Side-chain swaps in a minibinder against Structural protein 2

The target is Structural protein 2, or possibly one domain of it. Its binding site combines a largely hydrophobic helical surface, a few charged side chains and a loop.

Target sequence: MKKEDFKFDFKALERMEDNGIYFGDLNERDYHSLALFFWACSPKYTLDEILGALIGGLLPVTVAELMEQLVDETKKAIALTAKK

Starting sequence of the 91-residue minibinder: SYKPTIEAYFLLMLVVPTKQLIKKHARQAENFVKKVIRQSKDPEEKRLLKQILKAIKKVLKKADESDDVDEIKEVVQEQFDKVKKILEKIN

The predicted pose of the binder on its target:
């Protein structure tokens, strides 16, 4: 599993919400919800692969790092609209 | 850390095209901050987080009073500037 295969962009946000997952509601003790969150950010991997890596402590990224990616993505989108 | 999550909600409120989406993200931010307040063991952190909660409630109030997305976003930006300063005070 490679760190660069995980992206929290607007497509990931859509996948997450389509599956009933909201990044503000994540619970560390709910492995299924956490796996869906990371899976939404990783189109290369299956949910089973993500769940296995989560349980095994082998995920190359953290929730905080992915949240920083969404922050950066959203700042870029705002900058583009400000040129209007 | 919860700081990027709070920041993400405010940025999302600024990028979305409708007041319904602004209110959605504001309510999500409100619920998230309430959760962080409940989990905090530091009274100073709680005090600062309650100020952030108040900022979110001002956005929701403006969104209830106005149908003008740009007017609502002006309040979102004003409150976000205050929230960024508050977050700097939190360790």
């Amino acid at each position: 599993m490679k760190k660069e295969d995980f992206k929290f962009d607007f497509k990931a946000l859509e996948r997450m919400e389509d599956n009933g997952i909201y990044f503000g509601d994540l619970n560390e003790r709910d492995y299924h919800s956490l796996a869906l969150f990371f899976w939404a950010c990783s189109p290369k991997y299956t949910l089973d692969e993500i769940l296995g890596a989560l349980i095994g402590g082998l995920l190359p990224v953290t929730v905080a790092e992915l949240m920083e990616q969404l922050v950066d993505e959203t700042k870029k989108a705002i900058a583009l609209t400000a040129k209007k | 850390s919860y700081k990027p999550t709070i920041e993400a909600y405010f940025l999302l409120m600024l990028v979305v095209p409708t007041k319904q989406l602004i209110k959605k993200h504001a309510r999500q931010a409100e619920n998230f901050v309430k959760k962080v307040i409940r989990q905090s063991k530091d009274p100073e952190e709680k005090r600062l987080l309650k100020q952030i909660l108040k900022a979110i409630k001002k956005v929701l109030k403006k969104a209830d009073e106005s149908d003008d997305v740009d007017e609502i976003k002006e309040v979102v930006q004003e409150q976000f500037d205050k929230v960024k300063k508050i977050l700097e005070k939190i360790n």

The target's helices contribute Phe10, Leu13, Glu17 and a face running from Met67 to Ile78, while its loop contributes Tyr22 to Asp25. The binder meets them with its first two helices. Every structure and binding effect described here is computed, not measured. Each step makes one or more swaps in the running best and is compared with it.

Step 1. Describe the change in predicted affinity resulting from K24Y/H25R, in the binder's second helix. Result: Predicted affinity rises. Lys24 gives up a salt bridge to the target's Glu17, and Tyr24 only grazes that residue and target Tyr22. However, Arg25 takes over the bridge, where His25 has no steady contact. Arginine may be better placed to reach the carboxylate, but this step cannot divide the credit. Both swaps are carried forward.

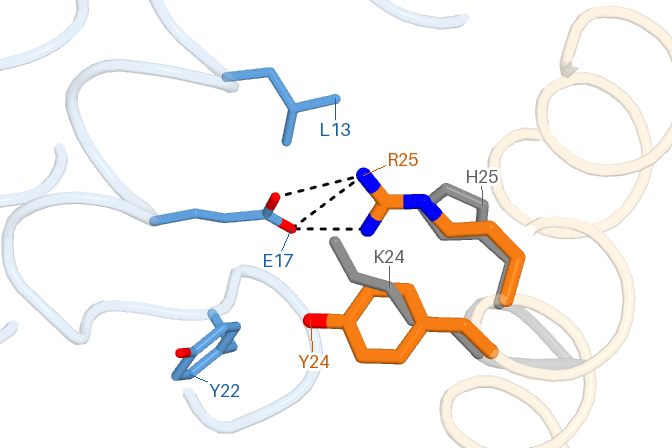
K24Y/H25R near target Leu13, Glu17 and Tyr22, with old side chains gray, new ones orange and target residues blue. Here and below, any dashes link polar atoms that lie close in one sampled model; only those that persist from model to model count as bonds in the text.

Step 2. Say whether A8W/V15M, in the first helix, raises predicted binding. Result: It doesn't; it lowers it sharply. In the running best, Ala8 rests against target Phe23, and Val15 against target Thr74 and Ile78. The variant cannot be placed reliably on the target. Both new side chains are larger, so either may crowd the interface. The pair is dropped.

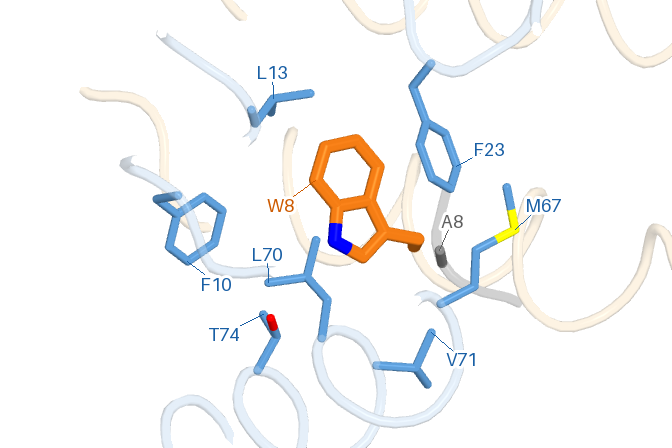
A8W among target residues including Phe23, Met67, Leu70 and Val71.

Step 3. Tell me whether T5H, in the first helix, affects modelled binding. Result: It seems to: predicted binding improves. Thr5 touches only target Phe23. His5 keeps that contact, hydrogen-bonds to the same residue's backbone and reaches target Met67. A ring that can both pack and hydrogen-bond plausibly suits this junction of loop and helix. His5 joins the running best.

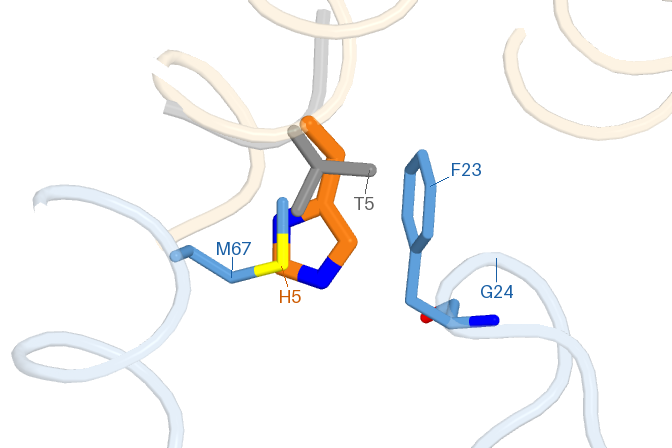
T5H beside target Phe23, Gly24 and Met67.

Step 4. What does P4I, early in the first helix, do to predicted affinity? Result: Raises it. Pro4 lies against target Glu68, whereas Ile4 also covers Met67 and Val71, a likely gain in hydrophobic packing. Elsewhere, binder Val15 picks up target Phe10 and Ala77, binder Gln28 hydrogen-bonds to target Glu17, and binder Glu7 leaves target Val71. Ile4 is carried forward.

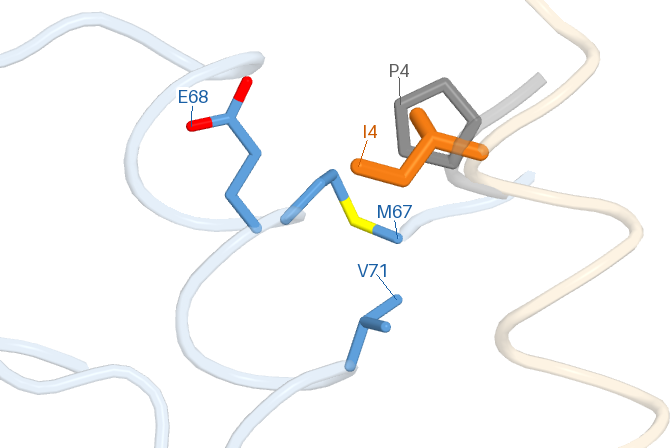
P4I beside target Met67, Glu68 and Val71.

Step 5. Is the binder predicted to bind better with Y24H/F32T, in the second helix? Result: No, worse. His24, like Tyr24, only brushes the target. Phe32 lies against target Gly24, while Thr32 hydrogen-bonds to its backbone instead. Binder His5 and Tyr9 gain contact with that glycine, but His5 loses its hydrogen bond to target Phe23, and binder Val15 loses target Phe10. The new bond may not repay the lost aromatic cover, though neither swap is tested alone. Neither is kept.

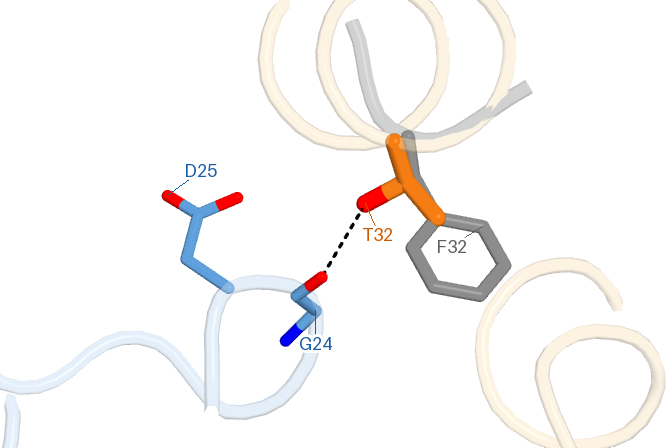
F32T beside target Gly24 and Asp25.

Step 6. Statement: L11M, in the first helix, would impair recognition of the target. True? Result: True, recognition is predicted to suffer. Leu11 sits among target Val71, Thr74, Lys75 and Ile78, and Met11 loses Val71. Binder Glu7 gains target Val71 and binder Leu12 gains target Thr74, but Glu7's salt bridge to target Lys75 and Gln28's bond to target Glu17 disappear. Branched leucine probably fills this spot better than flexible methionine. Leu11 stays.

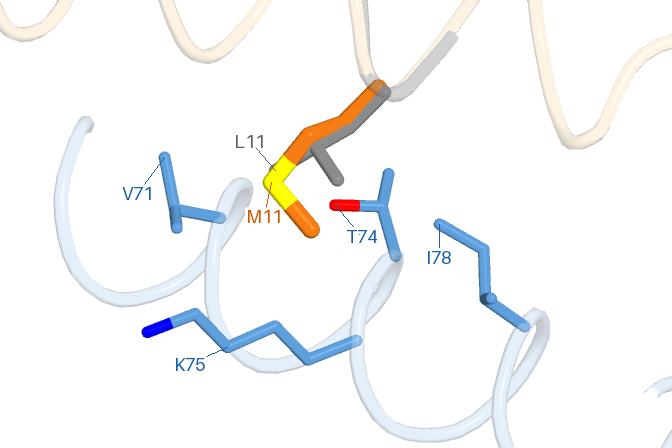
L11M among target Val71, Thr74, Lys75 and Ile78.

Step 7. Describe the change in predicted affinity resulting from L12K, in the first helix. Result: Predicted affinity falls steeply. Leu12 nestles against target Phe10, Leu13 and Phe23, and with lysine no dependable complex emerges. The likely cause is the cost of burying a charge among hydrophobic side chains. The swap is discarded.

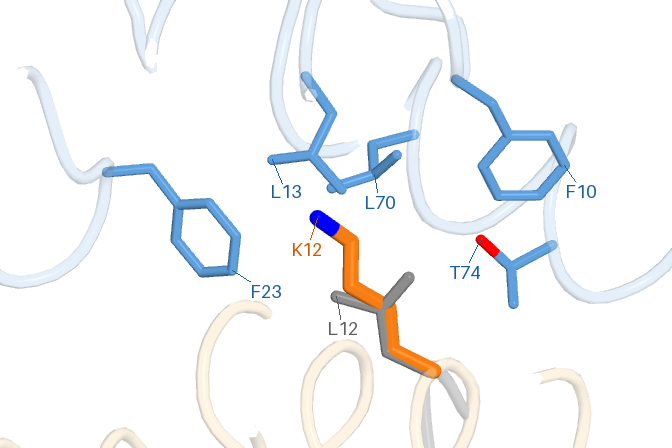
L12K laid onto the earlier design's pose, near target Phe10, Leu13 and Phe23.

Step 8. Say whether E7R/L14Q, in the first helix, raises predicted binding. Result: It doesn't; it lowers it. Glu7 pairs with target Lys75, whereas Arg7 loses that bridge and merely skims target Glu68 and Val71. Gln14 keeps Leu14's contact with target Ile78 but is a more polar partner for it. Either change could account for the decline, and both are dropped.

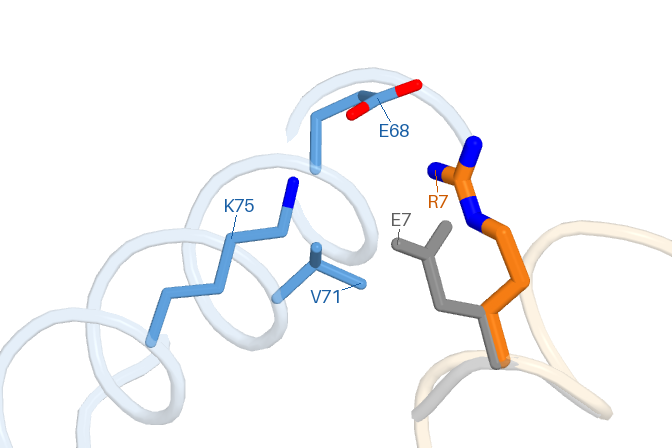
E7R near target Glu68, Val71 and Lys75.

Step 9. Tell me whether V15A, in the first helix, affects modelled binding. Result: It doesn't appear to. Val15 contacts target Phe10, Thr74, Ala77 and Ile78, while Ala15 hardly reaches Thr74 and Ile78. Binder Leu12 gains target Thr74, which may compensate, or valine's contacts may simply contribute little. The running best retains Val15.

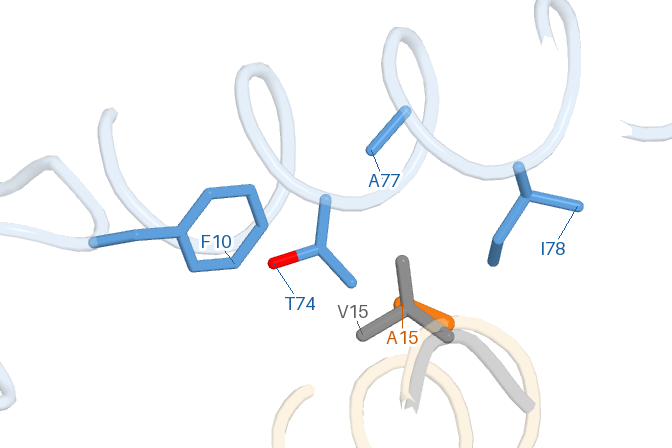
V15A near target Phe10, Thr74, Ala77 and Ile78.

Step 10. What does I4V do to predicted affinity? Result: Nothing meaningful; it holds steady. Val4 keeps target Met67 and Glu68 but gives up Val71, which binder Glu7 now touches. Binder Val15 also loses target Phe10. A smaller branched hydrophobic residue seems sufficient at this end of the first helix. Ile4 stays.

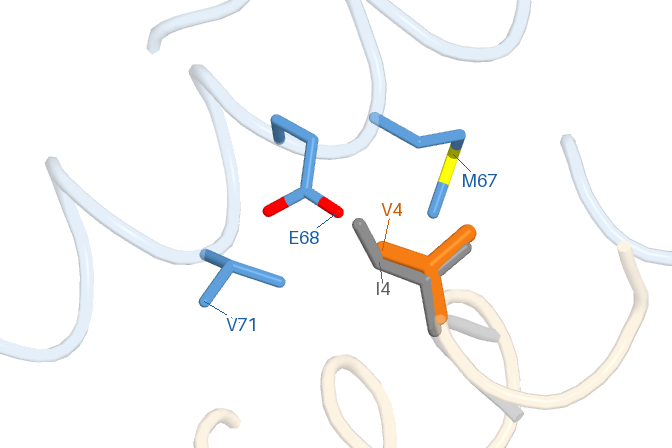
I4V beside target Met67, Glu68 and Val71.

Step 11. Is the binder predicted to bind better with L11A? Result: No, far worse. Ala11 retains target Thr74 but loses leucine's contacts with Val71, Lys75 and Ile78, and binder Glu7's salt bridge goes too. A methyl group probably leaves a hollow against the target helix. Together with step 6, this suggests that both size and shape matter here. Leu11 is retained.

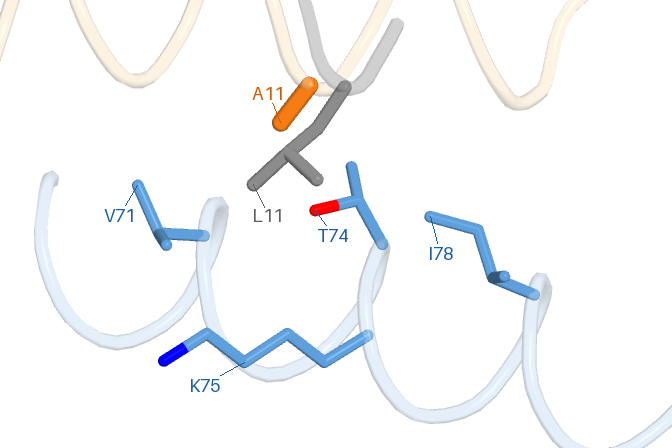
L11A among target Val71, Thr74, Lys75 and Ile78.

Step 12. Statement: I4F/K35W, spanning the first and second helices, would impair recognition of the target. True? Result: True, predicted recognition is severely impaired. Ile4 covers target Met67, Glu68 and Val71, and Lys35 hydrogen-bonds to the backbone of target Gly24. The variant has no trustworthy bound arrangement. Phenylalanine may be too bulky, or tryptophan may disrupt the loop contact, but the two cannot be told apart. Both are discarded.

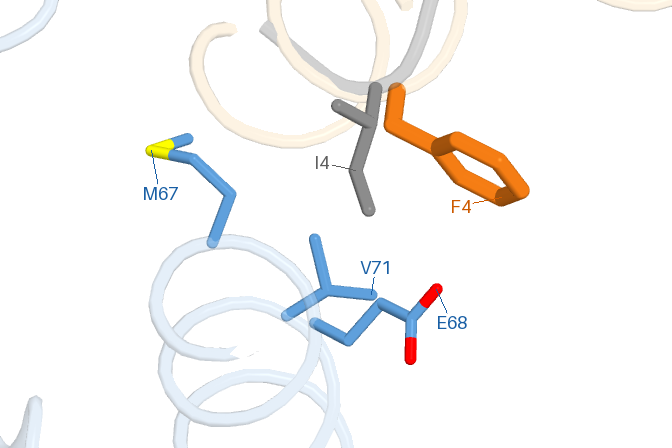
I4F laid onto the earlier design's pose, beside target Met67, Glu68 and Val71.

Step 13. Describe the change in predicted affinity resulting from V15R. Result: Predicted affinity drops greatly. Val15 faces the mostly nonpolar patch of target Phe10, Thr74, Ala77 and Ile78, and with arginine the binder's placement becomes uncertain. Since alanine is tolerated, added bulk or charge is a likelier cause than lost valine contacts. Val15 stays.

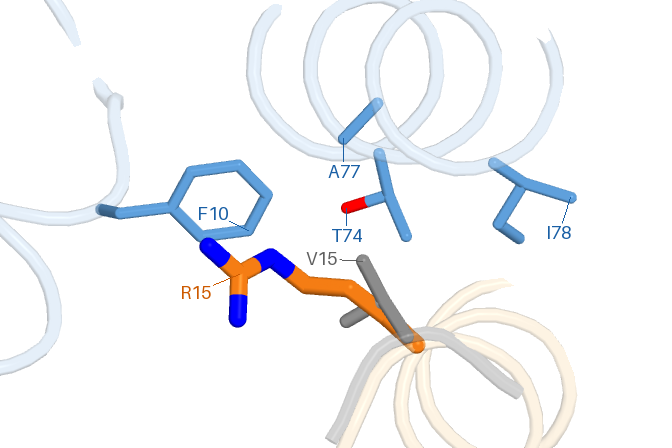
V15R near target Phe10, Thr74, Ala77 and Ile78.

Step 14. Say whether A8F raises predicted binding. Result: It doesn't; it lowers it drastically. Ala8 sits against target Phe23, and the Phe8 variant yields no convincing complex. There is probably no room for a ring where the two proteins approach so closely, which would also fit the tryptophan in step 2. Ala8 is retained.

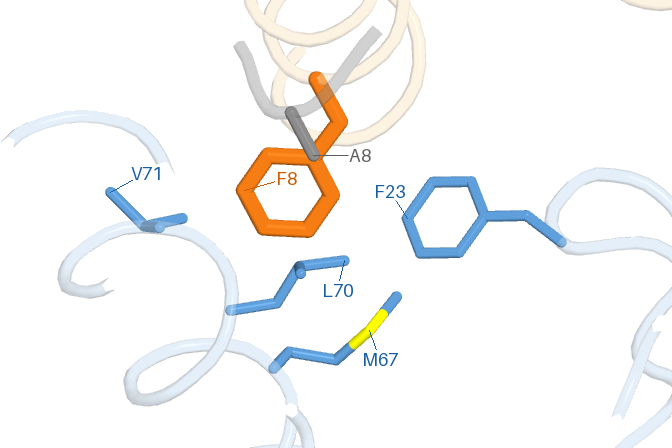
A8F among target Phe23, Met67, Leu70 and Val71.

Step 15. Tell me whether H5Y affects modelled binding. Result: It doesn't appear to. Tyr5 lies against target Phe23 and Met67 as His5 does, but lacks the backbone hydrogen bond. The advantage over threonine may therefore come more from ring packing than from that bond. His5 stays.

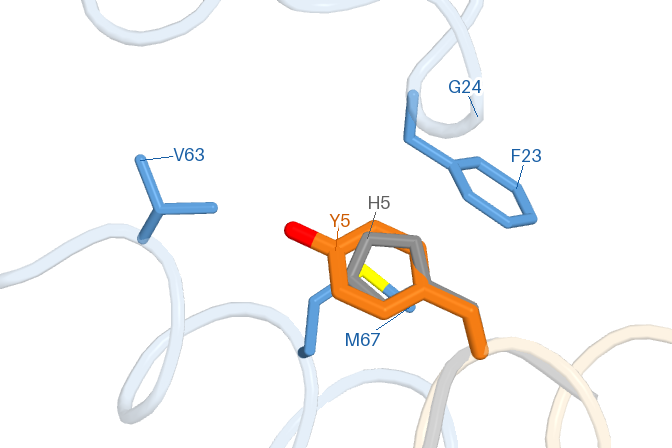
H5Y near target Phe23, Gly24, Val63 and Met67.

Step 16. What does Y24K do to predicted affinity? Result: Nothing meaningful; it stays level. Restoring Lys24 trades tyrosine's glancing contacts for a salt bridge to target Glu17, which may add little because binder Arg25 already pairs with that residue. This points to H25R as the likelier source of the gain in step 1. Tyr24 remains.

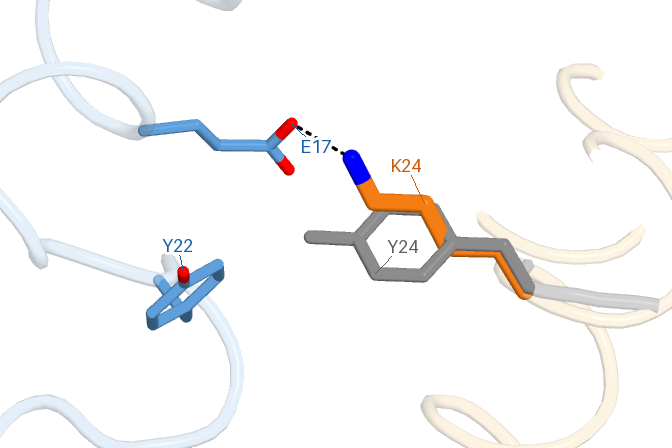
Y24K beside target Glu17 and Tyr22.

The overall best design carries P4I/T5H/K24Y/H25R. It is predicted to bind far better than the start, and its interface is modelled with confidence.

Final sequence: SYKIHIEAYFLLMLVVPTKQLIKYRARQAENFVKKVIRQSKDPEEKRLLKQILKAIKKVLKKADESDDVDEIKEVVQEQFDKVKKILEKIN

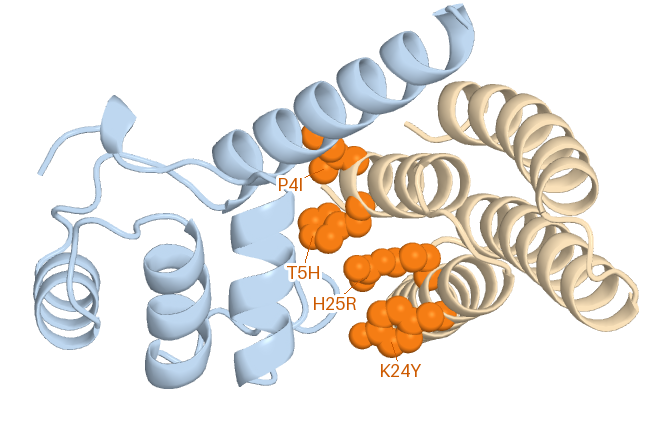
The final complex, with the target pale blue, the binder pale orange and the side chains that differ from the start as orange spheres.

The predictions favor a first helix with a closely fitted hydrophobic face: leucine at 11 against target Val71, Thr74, Lys75 and Ile78, leucine at 12 against target Phe10, Leu13 and Phe23, and a small alanine at 8. They also favor isoleucine or valine at binder position 4, histidine or tyrosine at 5, and valine or alanine at 15.

Around that face, they favor Arg25 opposite target Glu17, with either tyrosine or lysine at binder position 24. Binder Glu7, Leu14, Phe32 and Lys35 seem worth keeping, although the evidence comes only from paired swaps. The changes to avoid, on these predictions, are a large ring at 8, alanine or methionine at 11, and a long, positively charged side chain at 12 or 15.